Biochemist: The target is a DNA glycosylase from Eubacteriales, possibly just one domain of it. Where does our nanobody sit?

Target: MEETVRSIHPYEPYIPEGATKLIIGTMPPFRFCTSGGRALHDNDVDFYYGSRDNSFWKLLSEVTDTPLAFTNTVEAVNQRKQLLQELHIGITDIVGSCIHRNGKSDDASLISIEPKPLDQLLLEYPNIEELIYTSRAEVKKLIHRFFADKGPHPRRKDNTWEESVWINGRPYGVTRLYSPSPIALWSVSADARLEQYRRVFITGSI

Starting nanobody: DVQLQESGGGLVQAGGSLRLSCAASGSTLSDYRTGWWRQAPGKEREFVARIKRDGSIYLADSVKGRFTISIDSAENTLALQMNRLKPEDTAVYYCFASYVFRYWGQGTQVTVSS

The predicted pose of the binder on its target:
């Protein structure tokens, strides 16, 4: 018998003042939610992408040359917040609540999605000009479902945006990362992910 | 879960001042990102000001220098002090509290006569 459980996202958006970029994912694993028992492991971090099996923070630590602790402590959370402040980058997920099918956490198992109010959030942080999706397709699909307006890809003098989306009657630049989740590891090499993160967070359009 | 009740709206002449208040029940306001939006007749809602849980404040450019936002922890209220009011500030003002989702008050009317 298939069981359904409604989960509420555990975290508010974290957006430093003056942030110019916003990282957007979908939802943390089921165990990070109250519905999943808040069953964090010693090597989990109680924050976005905090699963011990997720590569996001390992990749960002490597490309920024910034040591991070991978322990379930407030200090580890604060290190990640500090790094985001230094990069002028905010972080959130698009899902506010959803139903986890059989307690599974993969994106294909998330149904009945109620989004966070991303459109209102963007108006409250007007320096954000670029959105960084932590997937090739899934975040894009959800953004287009809930928030995107129609509009032309803007011409820019520096010509740095390969992709854009219109929200609140204005364009945002879009970069889509290879997913840092463990399921995506077989789809792209570790070196390719590292080079993408270096380009996005260190040398490229950042 | 959070219930919000605005007060302090009214009619005022241009150049005057008003203080809006937002009383919260069901939760402590300082545990939320809180703030104010407004909606003028025939226009979409417009962001005015917010306070984050760490106390940091942001005001929209259109009100910067004229409005101030604060929380009274003892009263569990959010306030918006509006000085040097202009006819363009005429709107229904809504307070909000947000963590994952957002909760809104019912709104209070501010009318600035020329």
């Amino acid at each position: 018998m298939e069981e359904t459980v409604r989960s509420i996202h555990p975290y508010e958006p974290y957006i430093p003042e003056g942030a110019t970029k916003l990282i957007i994912g979908t939802m943390p694993p089921f165990r990070f939610c109250t519905s999943g028992g808040r069953a964090l492991h010693d090597n989990d971090v109680d924050f976005y992408y905090g699963s011990r099996d997720n590569s996001f923070w390992k990749l960002l630590s490597e490309v920024t040359d910034t040591p991070l602790a991978f322990t379930n402590t407030v200090e580890a959370v604060n290190q990640r917040k500090q790094l985001l402040q230094e990069l002028h980058i905010g972080i959130t997920d698009i899902v506010g609540s959803c139903i986890h099918r059989n307690g599974k956490s993969d994106d294909a198992s998330l149904i009945s999605i109620e989004p966070k109010p991303l459109d209102q959030l963007l108006l409250e942080y007007p320096n954000i000009e670029e959105l960084i999706y932590t997937s090739r397709a899934e975040v894009k699909k959800l953004i287009h479902r809930f928030f995107a307006d129609k509009g032309p890809h803007p011409r820019r003098k520096d010509n740095t945006w390969e992709e854009s989306v219109w929200i609140n009657g204005r364009p945002y630049g879009v970069t889509r990362l290879y997913s840092p989740s463990p399921i995506a590891l077989w789809s792209v090499s570790a070196d390719a992910r590292l080079e993408q993160y270096r380009r996005v967070f260190i040398t490229g359009s950042i | 879960d959070v219930q919000l009740q605005e007060s302090g709206g009214g009619l005022v002449q241009a150049g005057g001042s008003l203080r809006l208040s937002c009383a919260a029940s069901g939760s402590t306001l300082s545990d939320y990102r809180t703030g104010w939006w407004r909606q003028a007749p025939g226009k979409e809602r417009e962001f005015v000001a917010r306070i984050k849980r760490d106390g940091s404040i942001y005001l929209a450019d259109s009100v910067k220098g004229r409005f101030t936002i604060s929380i009274d922890s003892a009263e569990n209220t959010l306030a918006l002090q509006m000085n040097r009011l202009k006819p363009e500030d005429t709107a229904v003002y809504y307070c909000f509290a947000s963590y994952v989702f957002r909760y809104w008050g019912q709104g209070t009317q501010v009318t600035v006569s020329s």

Structural biologist: In the model, it covers the target's loops around Glu12, Glu17, Gly96 and Lys116, and the helix carrying Gln120 and Glu124. Numbering is sequential along each chain, not by an antibody scheme. Every structure and effect here is a prediction, with no binding measurements behind it.

Biochemist: With that nanobody as the reference, is R33W bad news for binding?

Structural biologist: Yes, it is predicted to bind less well. The binder's Arg33, in CDR1, forms a salt bridge with target Glu124, while the mutant has no reliable placement. Tryptophan removes the charge and adds a bulky ring, and this mutant alone cannot tell us which matters.

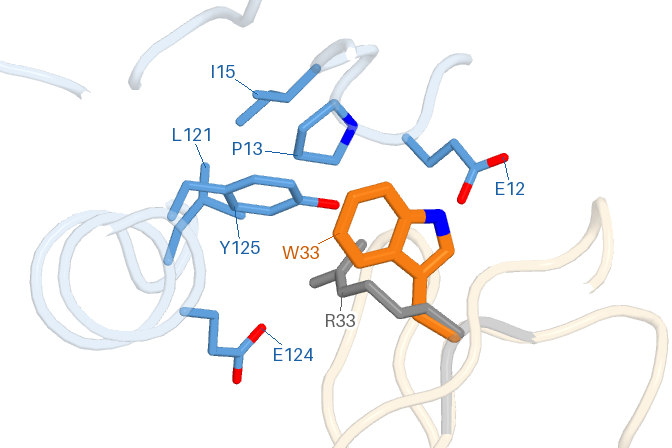
R33W laid onto the reference pose near target Glu12 and Glu124, with the old side chain gray, the new one orange and target residues blue. Here and below, any dashes link polar atoms that lie close in one sampled model; only those that persist from model to model count as bonds in the text.

Biochemist: Should Y58R/F96M go into affinity maturation?

Structural biologist: No, it seems to undermine predicted binding severely. The binder's Tyr58 in CDR2 rests against target Pro126, and its Phe96 in CDR3 only grazes Glu124. With both rings gone, the model cannot settle on a pose. Arginine may be a poor substitute for a flat ring against proline, but either mutation could be responsible.

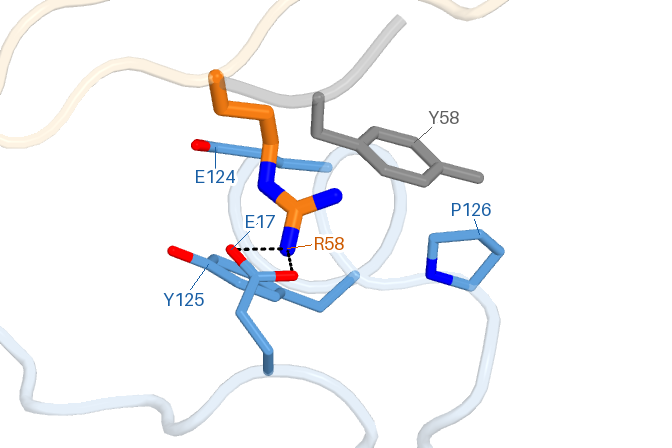
Y58R with target Glu17, Glu124, Tyr125 and Pro126.

Biochemist: Is Y99E/F101L worth it?

Structural biologist: Probably not; binding is predicted to fall sharply. In CDR3, Tyr99 lies against target Glu12, and Phe101 covers target Gly96, Ser97 and Glu114. The mutant's pose is uncertain. Glutamate could repel Glu12, and leucine offers less flat surface than phenylalanine, though the two effects cannot be separated.

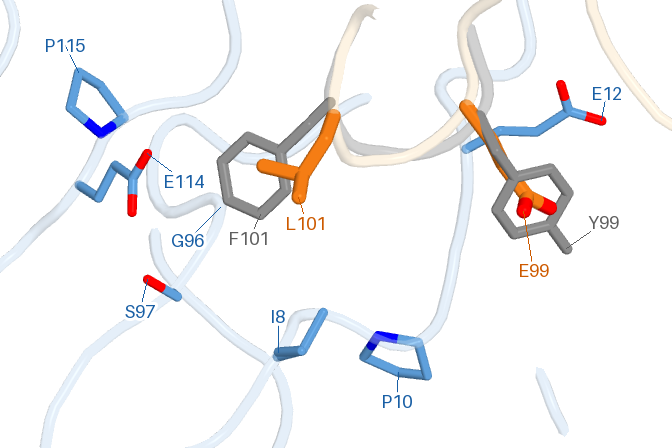
Y99E/F101L laid onto the reference pose, near target Glu12, Gly96, Ser97 and Glu114.

Biochemist: Would Y99D/F101N hurt binding?

Structural biologist: Yes, the predicted loss is large, and again no dependable pose emerges. Aspartate would also put a negative charge by target Glu12, while asparagine leaves a small polar group where a ring covered Gly96. Together, these mutants suggest that at least one of the two aromatic rings matters.

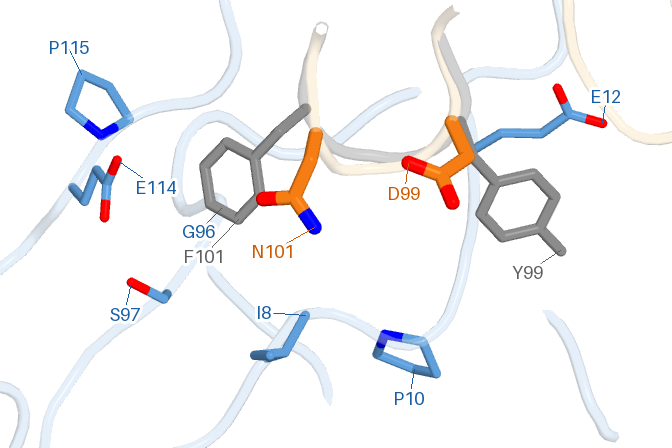
Y99D/F101N laid onto the reference pose, near target Glu12, Gly96, Ser97 and Glu114.

Biochemist: Does R33Y/R50I belong in the maturation round?

Structural biologist: No, predicted binding is far weaker. Besides Arg33's bridge to target Glu124, it gives up CDR2's Arg50, which pairs with target Glu17 and leans on Tyr125. The mutant cannot be placed with confidence. Removing two positive charges from an acidic site is a plausible cause, as is another large ring at binder position 33.

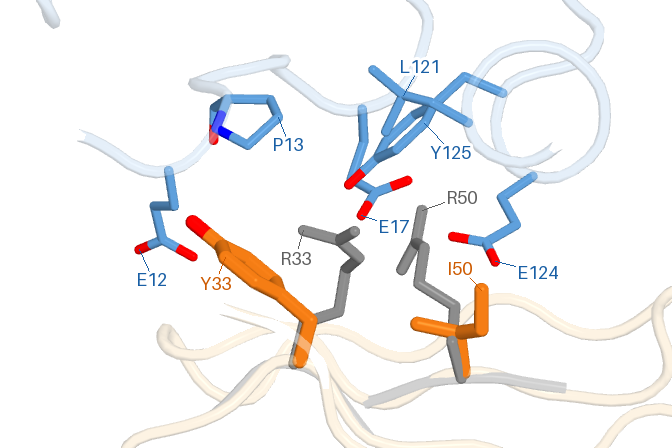
R33Y/R50I laid onto the reference pose, near target Glu17, Glu124 and Tyr125.

Biochemist: What about Y58F, is it worthwhile?

Structural biologist: Probably, yes. A gain in binding is predicted, and this mutant becomes the reference. Phe58 rests against target Pro126 just as the tyrosine does, so the contacts don't explain the gain. The ring appears to be enough here without its hydroxyl.

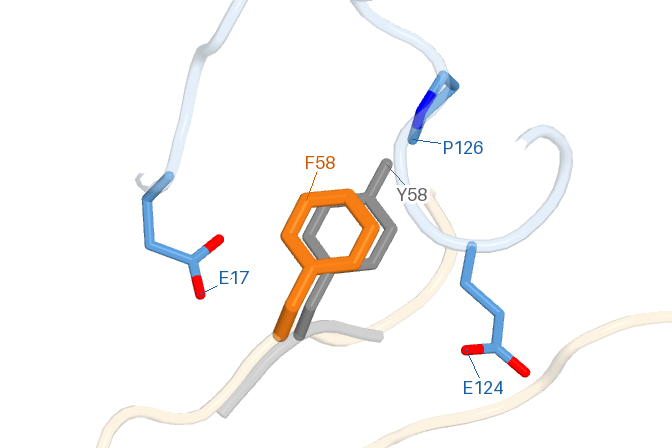
Y58F with target Glu17, Glu124 and Pro126.

Biochemist: Is adding R33T/Y99F bad for binding?

Structural biologist: No, the prediction is good news, and both mutations join Y58F in the reference. Thr33 gives up the bridge to target Glu124 and just brushes Glu12. Phe99 keeps its contact with Glu12 and adds target Tyr11. Elsewhere, Arg50 gains a hydrogen bond to target Tyr125, Phe58 trades Pro126 for Glu17, and Arg102 loses its hydrogen bond to Gln120.

Neither mutation can take sole credit. Still, Arg33's salt bridge is dispensable in this setting, so bulk may be the trouble with tryptophan there.

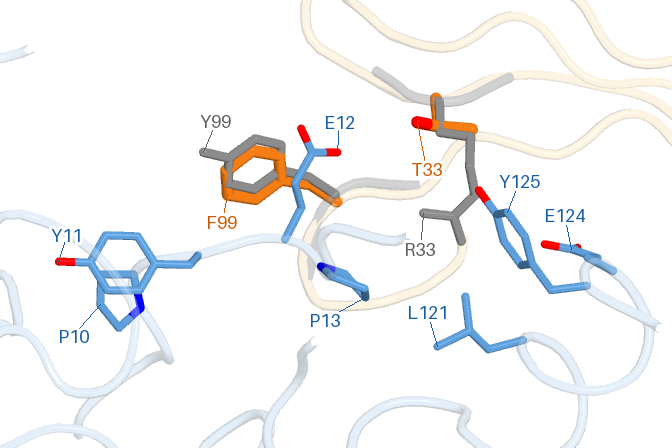
R33T/Y99F with target Tyr11, Glu12 and Glu124.

Biochemist: Should we take V100S/R102K into maturation?

Structural biologist: No, it is expected to weaken binding greatly. In CDR3, Val100 nestles against target His9, Gly96 and Lys116, while Arg102 lies along Gln120 and bridges to Glu124. The mutant finds no convincing pose. Serine loses nonpolar surface, and lysine keeps the charge but lacks arginine's broad, flat hydrogen-bonding group. Either could matter.

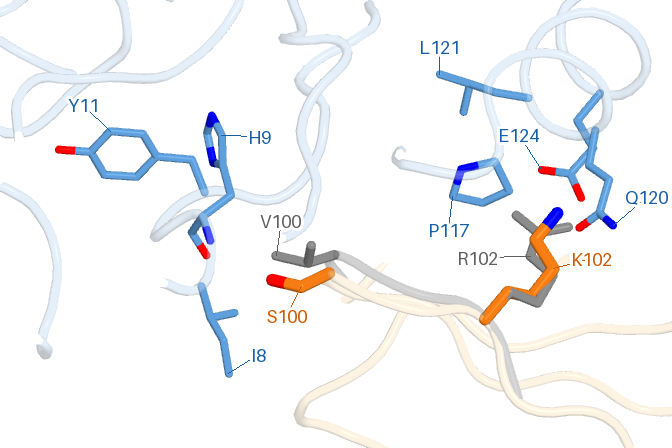
V100S/R102K laid onto the reference pose, near target His9, Gln120 and Glu124.

Biochemist: Is F96L/F101Y worth a try?

Structural biologist: Probably not; predicted binding drops steeply and the placement becomes unreliable. Phe96 makes only glancing contact with target Glu124, whereas Phe101 sits against Gly96, Ser97 and Glu114. I suspect there is little room for tyrosine's hydroxyl, but the leucine may contribute too.

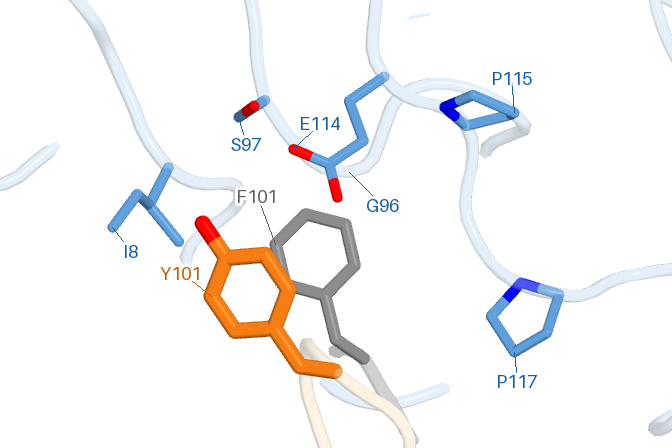
F101Y laid onto the reference pose, near target Gly96, Ser97 and Glu114.

Biochemist: Does V100P spell trouble for binding?

Structural biologist: Yes, serious trouble in the prediction. Valine's fit against target His9, Gly96 and Lys116 gives way to an uncertain pose. Proline is nonpolar too, but it restricts the backbone and removes an amide hydrogen. Both it and serine lack valine's branched shape, which may be what this spot needs.

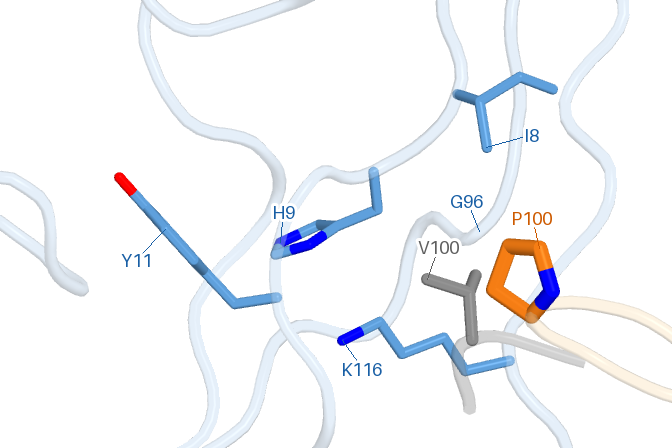
V100P with target His9, Gly96 and Lys116.

Biochemist: Is R102L one for the maturation round?

Structural biologist: No, modelled binding is much weaker, and the nanobody adopts a different pose. Leu102 touches target Gln120 and Leu123, but the salt bridge to Glu124 is gone. Arginine probably helps fix the binder's orientation on this helix. The earlier lysine mutant is consistent with that, although it carries a second mutation.

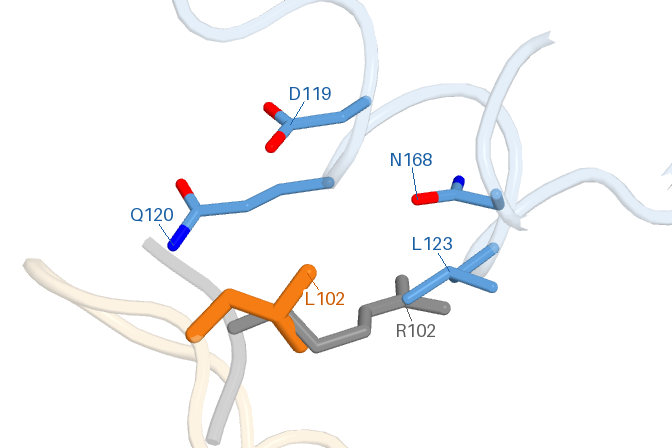
R102L with the old binder laid onto the new pose, near target Asp119, Gln120, Leu123 and Asn168.

Biochemist: And is F96N worth having?

Structural biologist: Probably, yes. Binding is predicted to improve, so F96N joins the reference. Phe96 skims target Glu124, and Asn96 makes no lasting target contact at all. Around it, Arg50 gains close contact and a salt bridge with Glu124, and Arg102 reaches target Pro117. Trp37 loses its hydrogen bond to Glu124, and Arg50 loses one to that residue's backbone.

The benefit looks indirect: a small polar residue may let neighbouring side chains settle better around the glutamate. Methionine and leucine appear here only in double mutants, so their own effects are unknown.

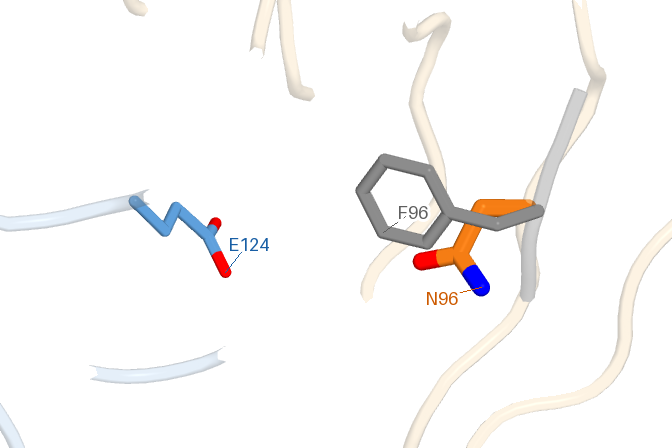
F96N with target Glu124.

Biochemist: Is S30N bad news for the binder?

Structural biologist: Neither good nor bad; predicted binding is about the same, so the reference keeps Ser30. This CDR1 position makes no steady contact with the target as serine or as asparagine, which probably explains why the swap matters so little.

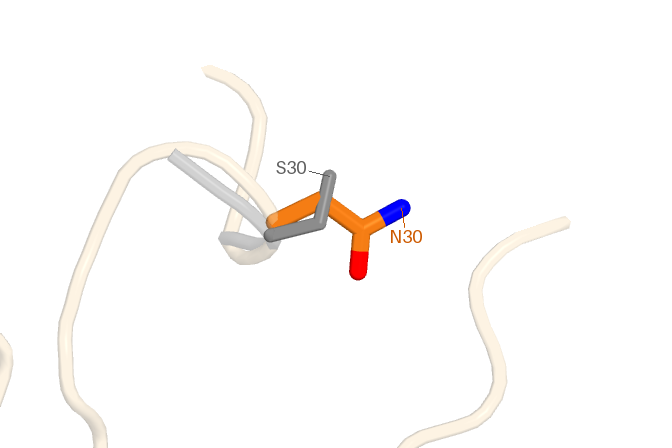
S30N, with no target residue close enough to be drawn.

Biochemist: Should F58L go forward to maturation?

Structural biologist: No, it seems to cost a great deal of predicted binding. Leu58 still touches target Glu17, as Phe58 does, but the binder's Lys52 loses its salt bridge to Glu17, and Arg50 loses its packing against target Tyr125. The ring may support the neighbouring CDR2 contacts in a way leucine cannot.

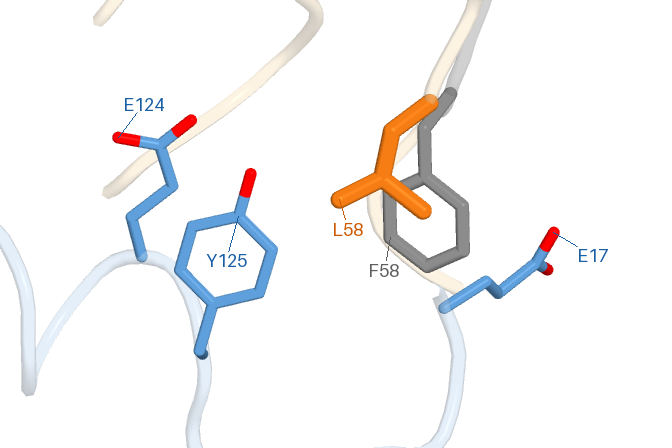
F58L with target Glu17, Glu124 and Tyr125.

Biochemist: Is R53P worth making?

Structural biologist: Probably not; a large fall in binding is predicted. Arg53 in CDR2 forms a salt bridge with target Glu12, which proline hardly reaches. Contact with target Gln120 also passes from the binder's Trp104 to Trp37. The lost charge pair is a likely cause, though proline could also distort the loop.

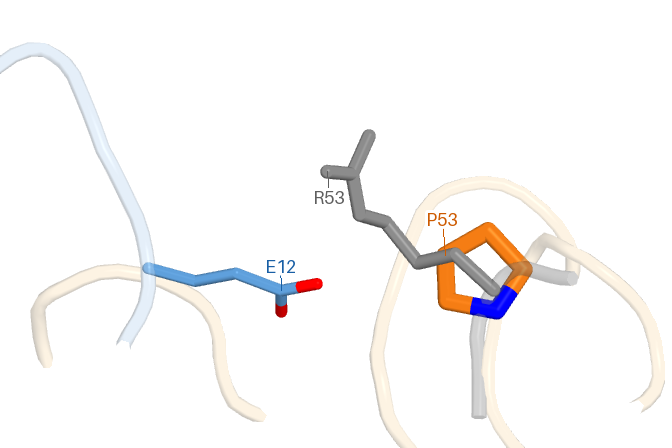
R53P with target Glu12.

Biochemist: Which design comes out best overall?

Structural biologist: The one carrying R33T/Y58F/F96N/Y99F. It is predicted to bind far better than the starting nanobody, with a confidently modelled interface.

Final nanobody: DVQLQESGGGLVQAGGSLRLSCAASGSTLSDYTTGWWRQAPGKEREFVARIKRDGSIFLADSVKGRFTISIDSAENTLALQMNRLKPEDTAVYYCNASFVFRYWGQGTQVTVSS

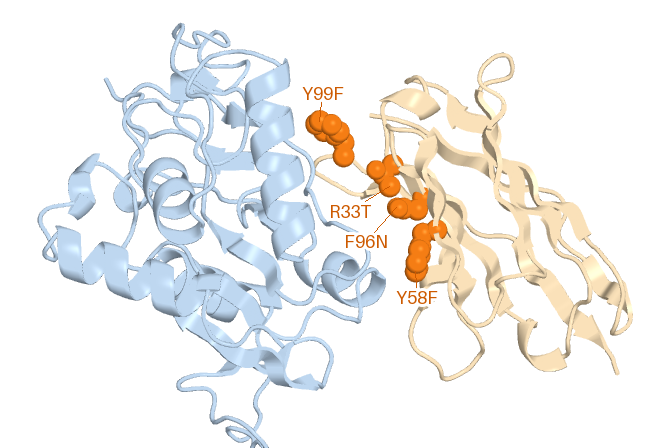
The whole final complex, with the target pale blue, the binder pale orange and side chains that differ from the start as orange spheres.

Biochemist: So what does this target want from a binder?

Structural biologist: The predictions favor positive side chains facing its glutamates. The binder's Arg53 pairs with Glu12, Lys52 and Arg50 with Glu17, and Arg50 and Arg102 with Glu124.

They also favor well-fitted nonpolar side chains. Phe58 lies against target Glu17, Phe99 along Pro10, Tyr11 and Glu12, Val100 against His9, Gly96 and Lys116, and Phe101 over Gly96, Ser97 and Glu114. The framework's Trp37, Phe47 and Trp104 cover the target helix. Small polar residues suit binder positions 33 and 96, with Thr33 hydrogen-bonding to Glu12 in the final model.

They argue against tryptophan at binder position 33, leucine at 58 or 102, and proline at 53 or 100. Acidic residues at 99 and replacements for Phe101 also look unfavorable, though that evidence comes only from double mutants.